# Mutating a minibinder against an acylphosphatase-like protein

The target was an acylphosphatase-like domain-containing protein from Parabasalia.

Target sequence: MSATAYFTFHGHVQYAMFRQTIMRGAIKRGIEAGATNCTDDKNKVIATFRGDRAKIDDLVKTIGSGEVLNSWKAQVTSYEENKEGKAIEEHEVTNQNVDTIKWPGEVEIYIC

Starting binder sequence: QYYTAEEAKKLSINQKLDLIEFLLKEAKKQGKETGVSQEELGQAFDDRSAAKAQEVIEKLLKALNQ

This is the structural model for those sequences.
């Protein structure tokens, strides 16, 4: 059964290719995702996930582990689930556009 | 051989980001210091800001023309 869930991630999550890392983890699990950098706080990203709830929970637990996620040192220090959020299509980065966005050629993803 | 700053202004954001990577590689080959920080690169790529990308391109072109 498909669920929609909203999260806020805190940490070194902007300027560190974190949203690309989220999308790779979502694609790997067959779930949809969208993520947007919060303009008012460079340590804050909002995200929306849609798909199998167990897969959503696995992705969130994985990326929210506190481990360094990629070679740009993306790292989540805390996260919370929100009651509401943007539709996936309203996010800046999604499963659908992640491969058309130009990312640095040397983003090594350790954990997603 | 390189784009001028004026020519770079006409590029799409993806093209600007491609140019940044090309110029970084060229600066590394030539052993030149660019003055571009990782934070600036992260801003250009992550925000996909044409203005920030252009600033980075101009720093790189300046470094390569010394």
């Amino acid at each position: 059964m498909s669920a929609t869930a909203y999260f806020t991630f805190h940490g070194h999550v902007q300027y560190a290719m974190f949203r690309q890392t989220i999308m790779r983890g979502a694609i790997k699990r067959g779930i949809e995702a969208g993520a947007t950098n919060c303009t008012d706080d460079k340590n804050k990203v909002i995200a929306t996930f849609r798909g199998d709830r167990a897969k959503i929970d696995d992705l969130v637990k994985t990326i929210g582990s506190g481990e360094v996620l990629n070679s740009w040192k993306a790292q989540v220090t805390s996260y919370e689930e929100n009651k509401e959020g943007k539709a996936i299509e309203e996010h800046e980065v999604t499963n659908q556009n992640v491969d058309t966005i130009k990312w640095p050629g040397e983003v090594e993803i350790y954990i997603c | 051989q390189y784009y001028t700053a004026e020519e770079a202004k006409k590029l799409s954001i993806n093209q600007k980001l491609d140019l940044i990577e090309f110029l970084l590689k060229e600066a590394k080959k030539q052993g030149k210091e660019t003055g571009v920080s990782q934070e600036e690169l992260g801003q250009a790529f992550d925000d996909r800001s044409a203005a920030k990308a252009q600033e980075v391109i101009e720093k790189l072109l300046k470094a390569l023309n010394q």

All structures and binding effects described here were computed, and none was measured.

## Step 1: A5F/G42D

Binder A5, in helix 1, had no steady contact with the target, while G42, in helix 3, grazed target Y15, M17 and W72. Given A5F/G42D, the variant was expected to fall far short of the working design, still the starting sequence, in binding. It could not be placed reliably on the target. An aspartate may have been too bulky and polar for those hydrophobic neighbors, but A5F could also have been responsible.

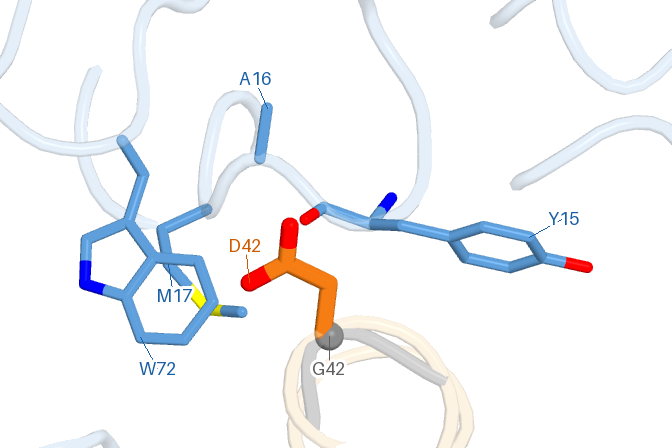
G42D laid onto the earlier pose, with the old residue in gray, the new side chain in orange and target Y15, A16, M17 and W72 in blue. Throughout, dashed lines are the polar contacts of just the one model drawn; a bond that most other predictions lack is treated as absent in the text.

## Step 2: D47L

Binder D47, in helix 3, lightly touched target Y15 and N37. D47L pushed predicted binding sharply downward. The leucine packed against Y15, but binder F45 lost contact with target M17. Extra hydrophobic contact apparently could not make up for removing the carboxylate, though these small shifts hardly explained so large a drop.

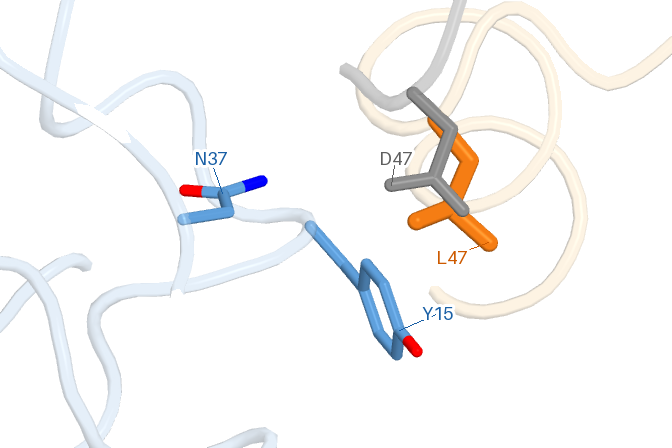
D47L beside target Y15 and N37.

## Step 3: L17I/Q43R

Binder L17, in helix 2, rested against target K102, and Q43, in helix 3, against target Y15. With L17I/Q43R, computed affinity decreased steeply. No dependable binding arrangement emerged. Isoleucine branches close to the backbone and arginine adds length and positive charge, so either could have disturbed the fit.

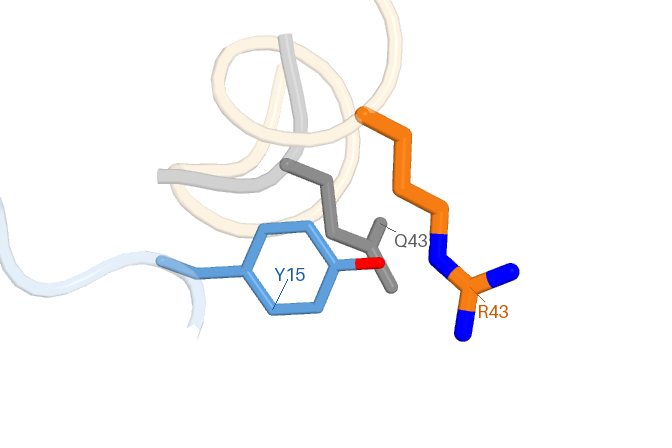
Q43R next to target Y15.

## Step 4: D47W

This step returned to binder D47, at the edge of target Y15 and N37. When D47W was introduced, the predicted verdict for binding was severe impairment. The binder's position became uncertain. Crowding by the large ring was possible, but the similar result with leucine pointed to the missing aspartate as the common cause.

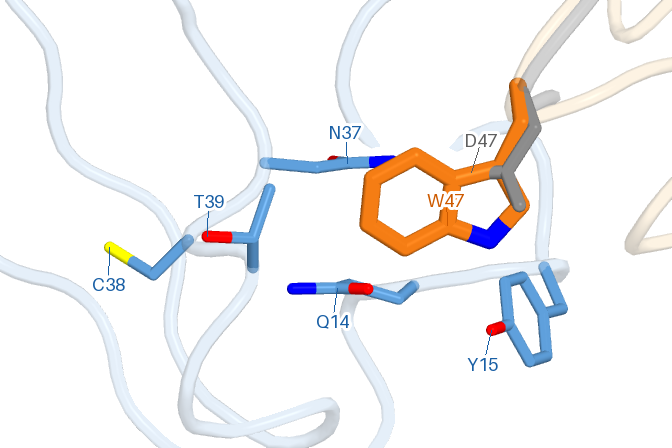
D47W laid onto the earlier pose, near target Q14, Y15 and N37.

## Step 5: D46A

Binder D46, in helix 3, packed on target Y15 and hydrogen-bonded to its backbone. It also hydrogen-bonded to target N37 and held target R19 through a salt bridge and a backbone hydrogen bond. Once D46A went ahead, the working design was predicted to be much the better binder. The variant had no credible docked structure. A methyl group can neither pair with arginine nor accept hydrogen bonds, so the mutation probably removed a polar anchor.

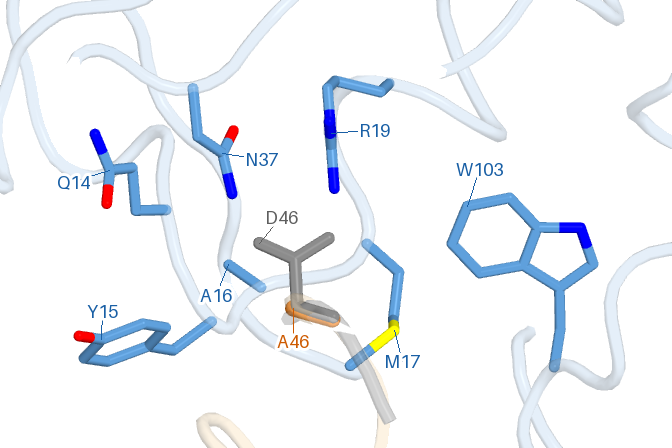
D46A laid onto the earlier pose, among target Y15, R19 and N37.

## Step 6: E21N/F45V

Binder E21, in helix 2, formed a salt bridge with target K102, packed on P104 and hydrogen-bonded to the G105 backbone. Binder F45, in helix 3, lay against target M17, K102, W103 and P104. Where E21N/F45V was made, modelled affinity fell a long way. The complex could not be modelled with confidence. Valine would cover less surface than a phenyl ring, and asparagine lacks glutamate's charge, but this step could not separate those effects.

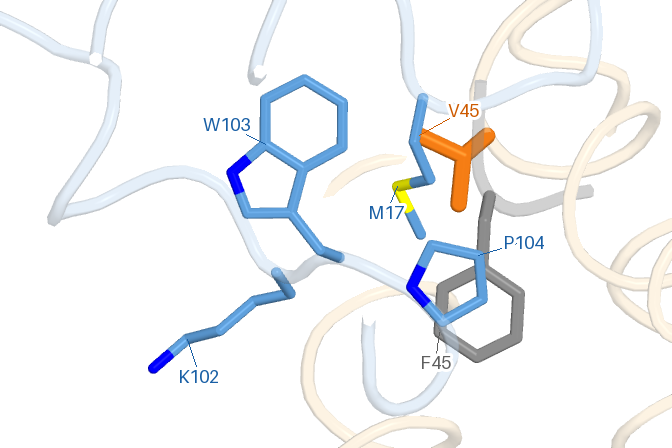
F45V with target M17, K102, W103 and P104.

## Step 7: D18M

Binder D18, in helix 2, made a salt bridge with target K102. Given D18M, the variant was expected to bind far less well than the working design. It found no well-defined position on the target. Methionine might lie along a lysine's hydrocarbon stem but cannot balance its charged tip, which suggested that the ion pair mattered.

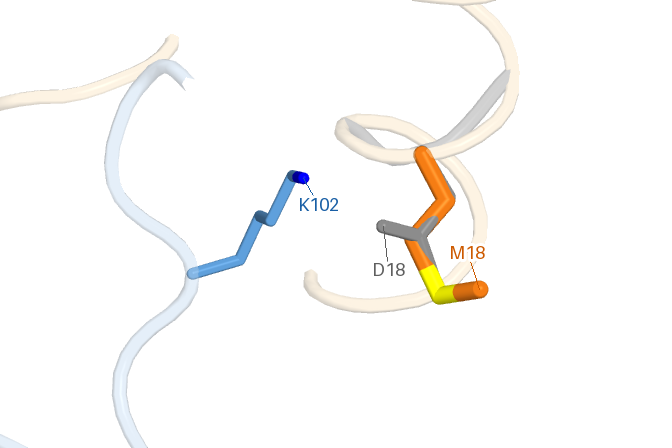
D18M laid onto the earlier pose, facing target K102.

## Step 8: Q38G

Binder Q38, in helix 3, packed against target W72. Q38G drove predicted binding a long way down. The variant's placement was unreliable. Glycine leaves nothing to cover the tryptophan ring and tends to destabilize helices, and both effects may have contributed.

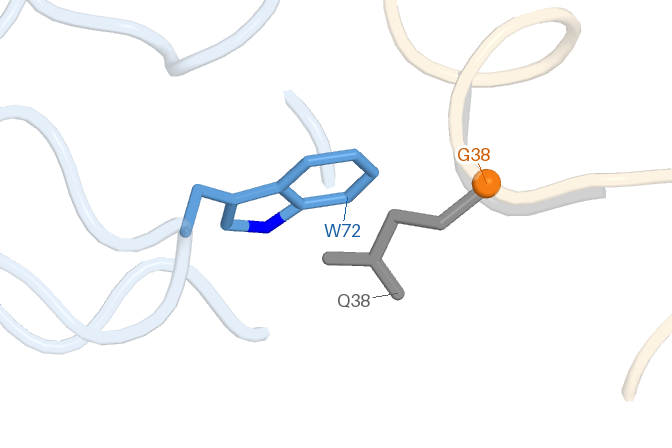
Q38G laid onto the earlier pose, beside target W72.

## Step 9: R48G

Binder R48, in the loop after helix 3, leaned on target I101. In the event of R48G, affinity was predicted to decrease greatly. No trustworthy complex resulted. Arginine's long stem can serve as a hydrophobic surface, so glycine probably gave up useful packing, and it may also have loosened the loop.

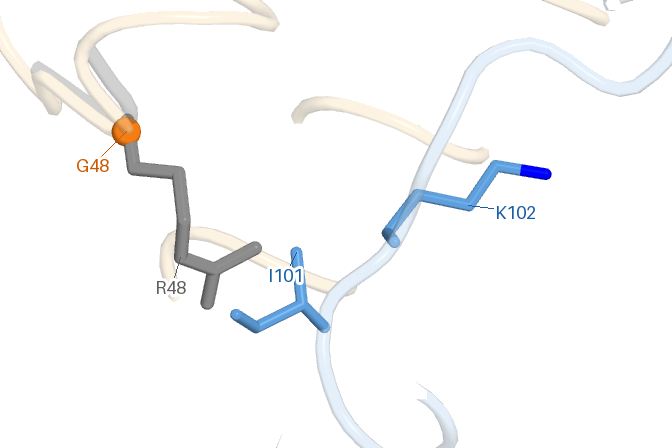
R48G laid onto the earlier pose, near target I101 and K102.

## Step 10: G42E/F45M

Both positions lay in binder helix 3, with G42 skimming target Y15, M17 and W72, and F45 packing on target M17 and K102 through P104. With G42E/F45M introduced, the computed verdict was a large loss of binding. The binding geometry was left unresolved. As in step 1, an acid may have crowded the space left by glycine, while flexible methionine may have been a poor substitute for a flat ring. Neither mutation was tested alone.

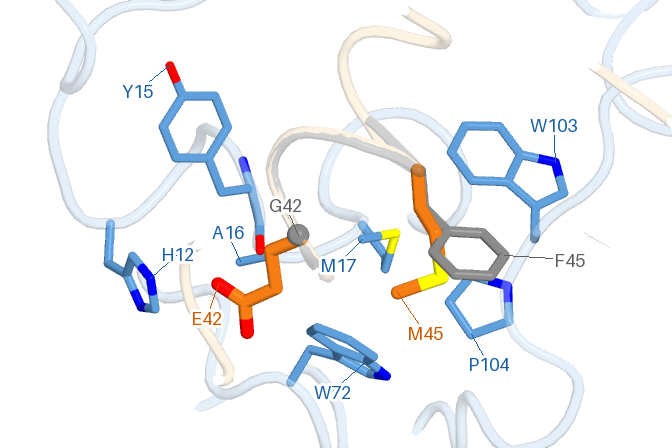
G42E/F45M laid onto the earlier pose, near target Y15, M17, W72, W103 and P104.

## Step 11: D46S

Binder D46 was the residue linking target Y15, R19 and N37. When D46S went ahead, the working design remained by far the stronger predicted binder. The variant could not be docked convincingly. Serine can hydrogen-bond, but it is shorter and uncharged, so polarity alone seemed insufficient here.

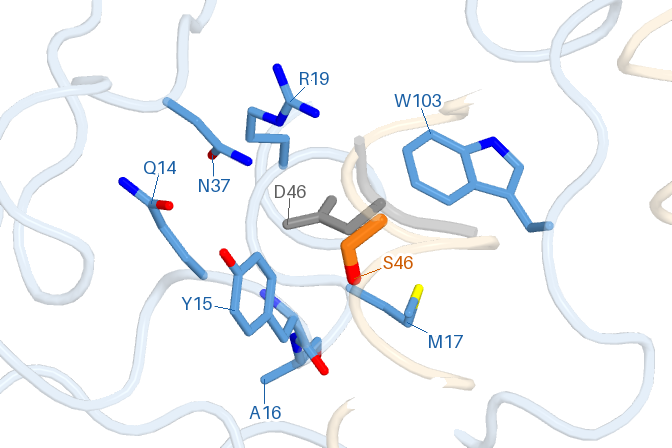
D46S laid onto the earlier pose, with target Y15, R19 and N37.

## Step 12: F45S

This step changed only binder F45, whose ring met target M17, K102, W103 and P104. Where F45S was made, predicted affinity dropped heavily. The serine hydrogen-bonded to the K102 backbone and touched P104, but no longer packed on M17 or W103. Binder L41 gained packing on P104, and binder D47 a hydrogen bond to target Y15. Meanwhile, binder E21 lost its hydrogen bond to target G105, and binder D46 its backbone hydrogen bond to target R19. The new contacts apparently could not replace the ring's broad hydrophobic packing.

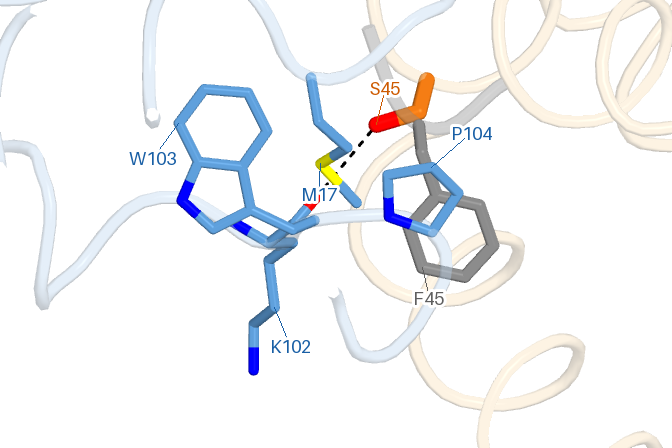
F45S among target M17, K102, W103 and P104.

## Step 13: K10G/A51I

Neither binder K10, in helix 1, nor A51, in helix 4, touched the target steadily. Given K10G/A51I, the variant was expected to surpass the working design in binding, and it became the new working design.

The new residues made no steady contact either, but the binder shifted on the target. Binder Q38 gained hydrogen bonds to the backbones of target Y15 and W72, and binder E39 packed on Y15. Binder E21 lost its salt bridge to target K102 and its hydrogen bond to G105, while binder F45 left target M17. The benefit was presumably indirect, perhaps through the way the helices sat together, and could not be assigned to either mutation.

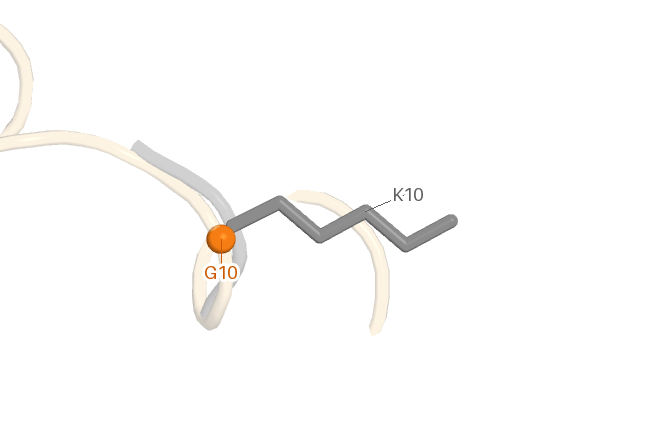
K10G with the old binder laid onto the new pose and no target residue close enough to draw.

## Step 14: D47G

In the new working design, binder D47 packed on and hydrogen-bonded to target Y15 and formed a salt bridge with target K42. D47G sent modelled binding steeply downward. No reliable bound structure was found. Glycine could supply none of those side-chain interactions. With small and large replacements both faring poorly, loss of the aspartate seemed a likelier explanation than size.

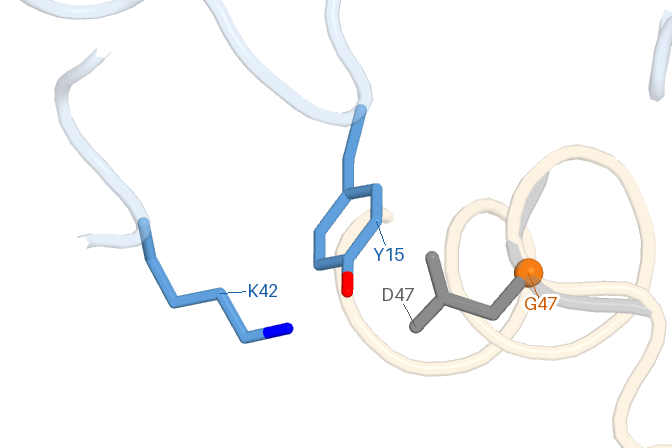
D47G laid onto the earlier pose, near target Y15 and K42.

## Step 15: E39W/D47M

Binder E39, in helix 3, packed on target Y15, while D47 engaged both Y15 and target K42. With E39W/D47M, affinity was predicted to decrease substantially. How the variant would sit on the target was unclear. Removing both acids near a lysine was plausibly costly, in line with the other results at position 47, although the tryptophan's bulk may also have mattered.

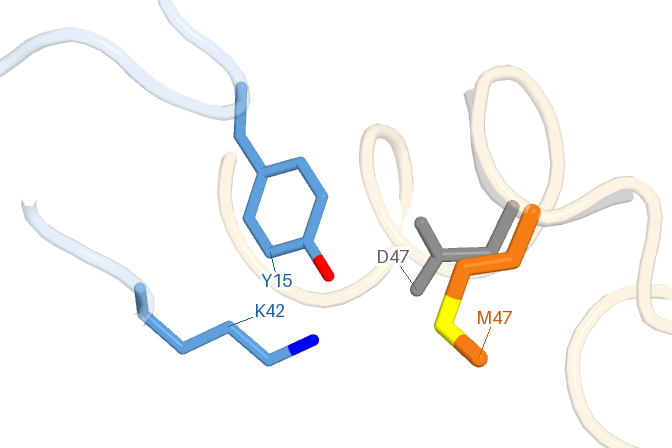
D47M laid onto the earlier pose, beside target Y15 and K42.

## Step 16: E21N

Since the shift in step 13, binder E21 had only brushed target K102 and W103. When E21N was introduced, the predicted verdict for binding was improvement, and the mutation joined K10G/A51I in the working design.

The asparagine hydrogen-bonded to the backbones of target W103 and G105 and packed on P104. Binder D18 gained packing on target K102, binder K28 formed a salt bridge with target E106, and binder D46 regained its hydrogen bond to the target Y15 backbone. The contacts that binder Q38 and E39 had gained in step 13 disappeared.

An amide can both donate and accept hydrogen bonds, which probably suited this loop's backbone better than a longer carboxylate that had lost its ion pair. The result cast suspicion on F45V in step 6, though E21N had been made in a different background there.

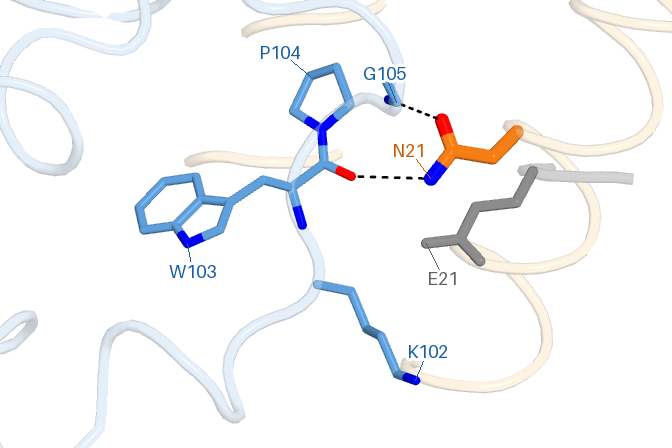
E21N alongside target K102, W103, P104 and G105.

## Step 17: F45H/D47L

Binder F45 now packed on target K102, W103 and P104, and binder D47 was again only just touching target Y15. After F45H/D47L went ahead, the working design was computed to be the far better binder. The variant had no convincing placement. Histidine keeps a ring but is smaller and more polar than phenylalanine. D47L had already been damaging alone, however, so the histidine's share was unknown.

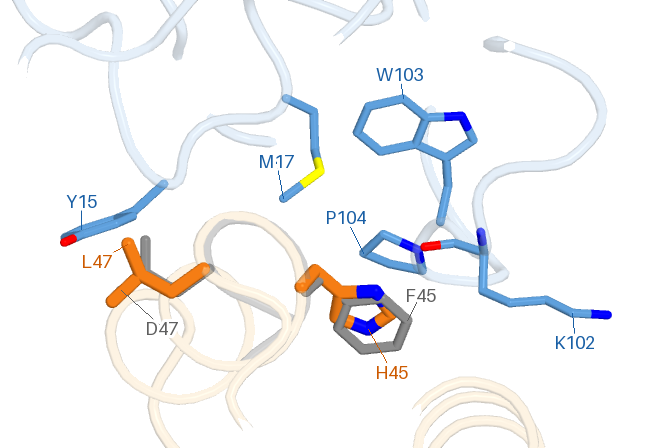
F45H/D47L laid onto the earlier pose, near target Y15, M17, K102, W103 and P104.

## Step 18: D46N

Binder D46 held its original network with target Y15, R19 and N37. Where D46N was made, predicted affinity plunged. The model could not settle on a bound arrangement. Asparagine nearly matches aspartate in shape but loses the charge and swaps an acceptor oxygen for a donor group. Together with the alanine and serine results, this suggested that the site needed the carboxylate itself.

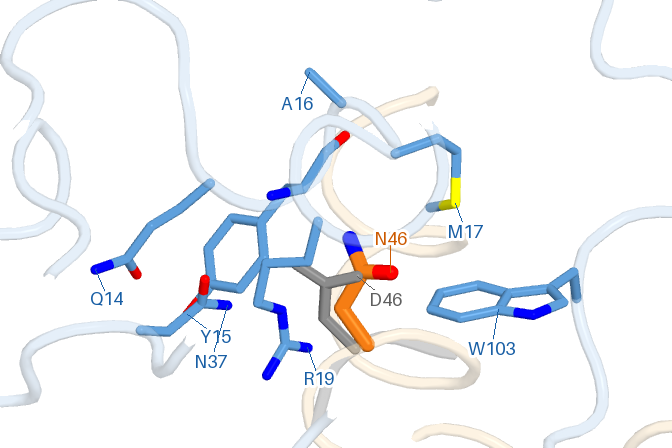
D46N laid onto the earlier pose, among target Y15, R19 and N37.

## The final design

The best design overall was the one from step 16, carrying K10G/E21N/A51I. It was predicted to bind far better than the starting sequence, with a confidently modelled interface.

Final binder sequence: QYYTAEEAKGLSINQKLDLINFLLKEAKKQGKETGVSQEELGQAFDDRSAIKAQEVIEKLLKALNQ

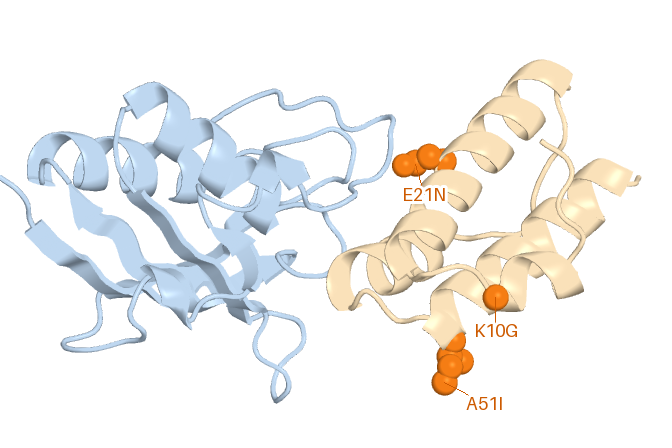
The whole final complex, with the target in pale blue, the binder in pale orange and the side chains that differ from the start as orange spheres.

## What this target wants from a binder

The predictions favored two anchors on binder helix 3: an aspartate at 46 to engage target Y15, R19 and N37, and a phenylalanine at 45 to cover target K102, W103 and P104. Even asparagine fared poorly at 46. Serine was costly at 45, while the other replacements there were tested only in pairs.

Along binder helix 2, they favored an acid at 18 facing target K102 and, in the K10G/A51I background, asparagine at 21 to bond with the backbones of target W103 and G105. Binder N14 and L17 added packing on K102, and K28 paired with target E106.

Around these, the favored design kept binder Q38 and L41 against target W72, and Q43 against target Y15. It also kept G42, though the evidence against acids there came only from paired mutations. Away from the interface, K10G and A51I were favored as a pair.

The predictions argued against removing the acids at binder positions 18, 46 and 47, trading the ring at 45 for a small polar group, or cutting Q38 or R48 back to glycine. Both D47 and R48 appeared worth keeping even though neither was among the final design's main contacts.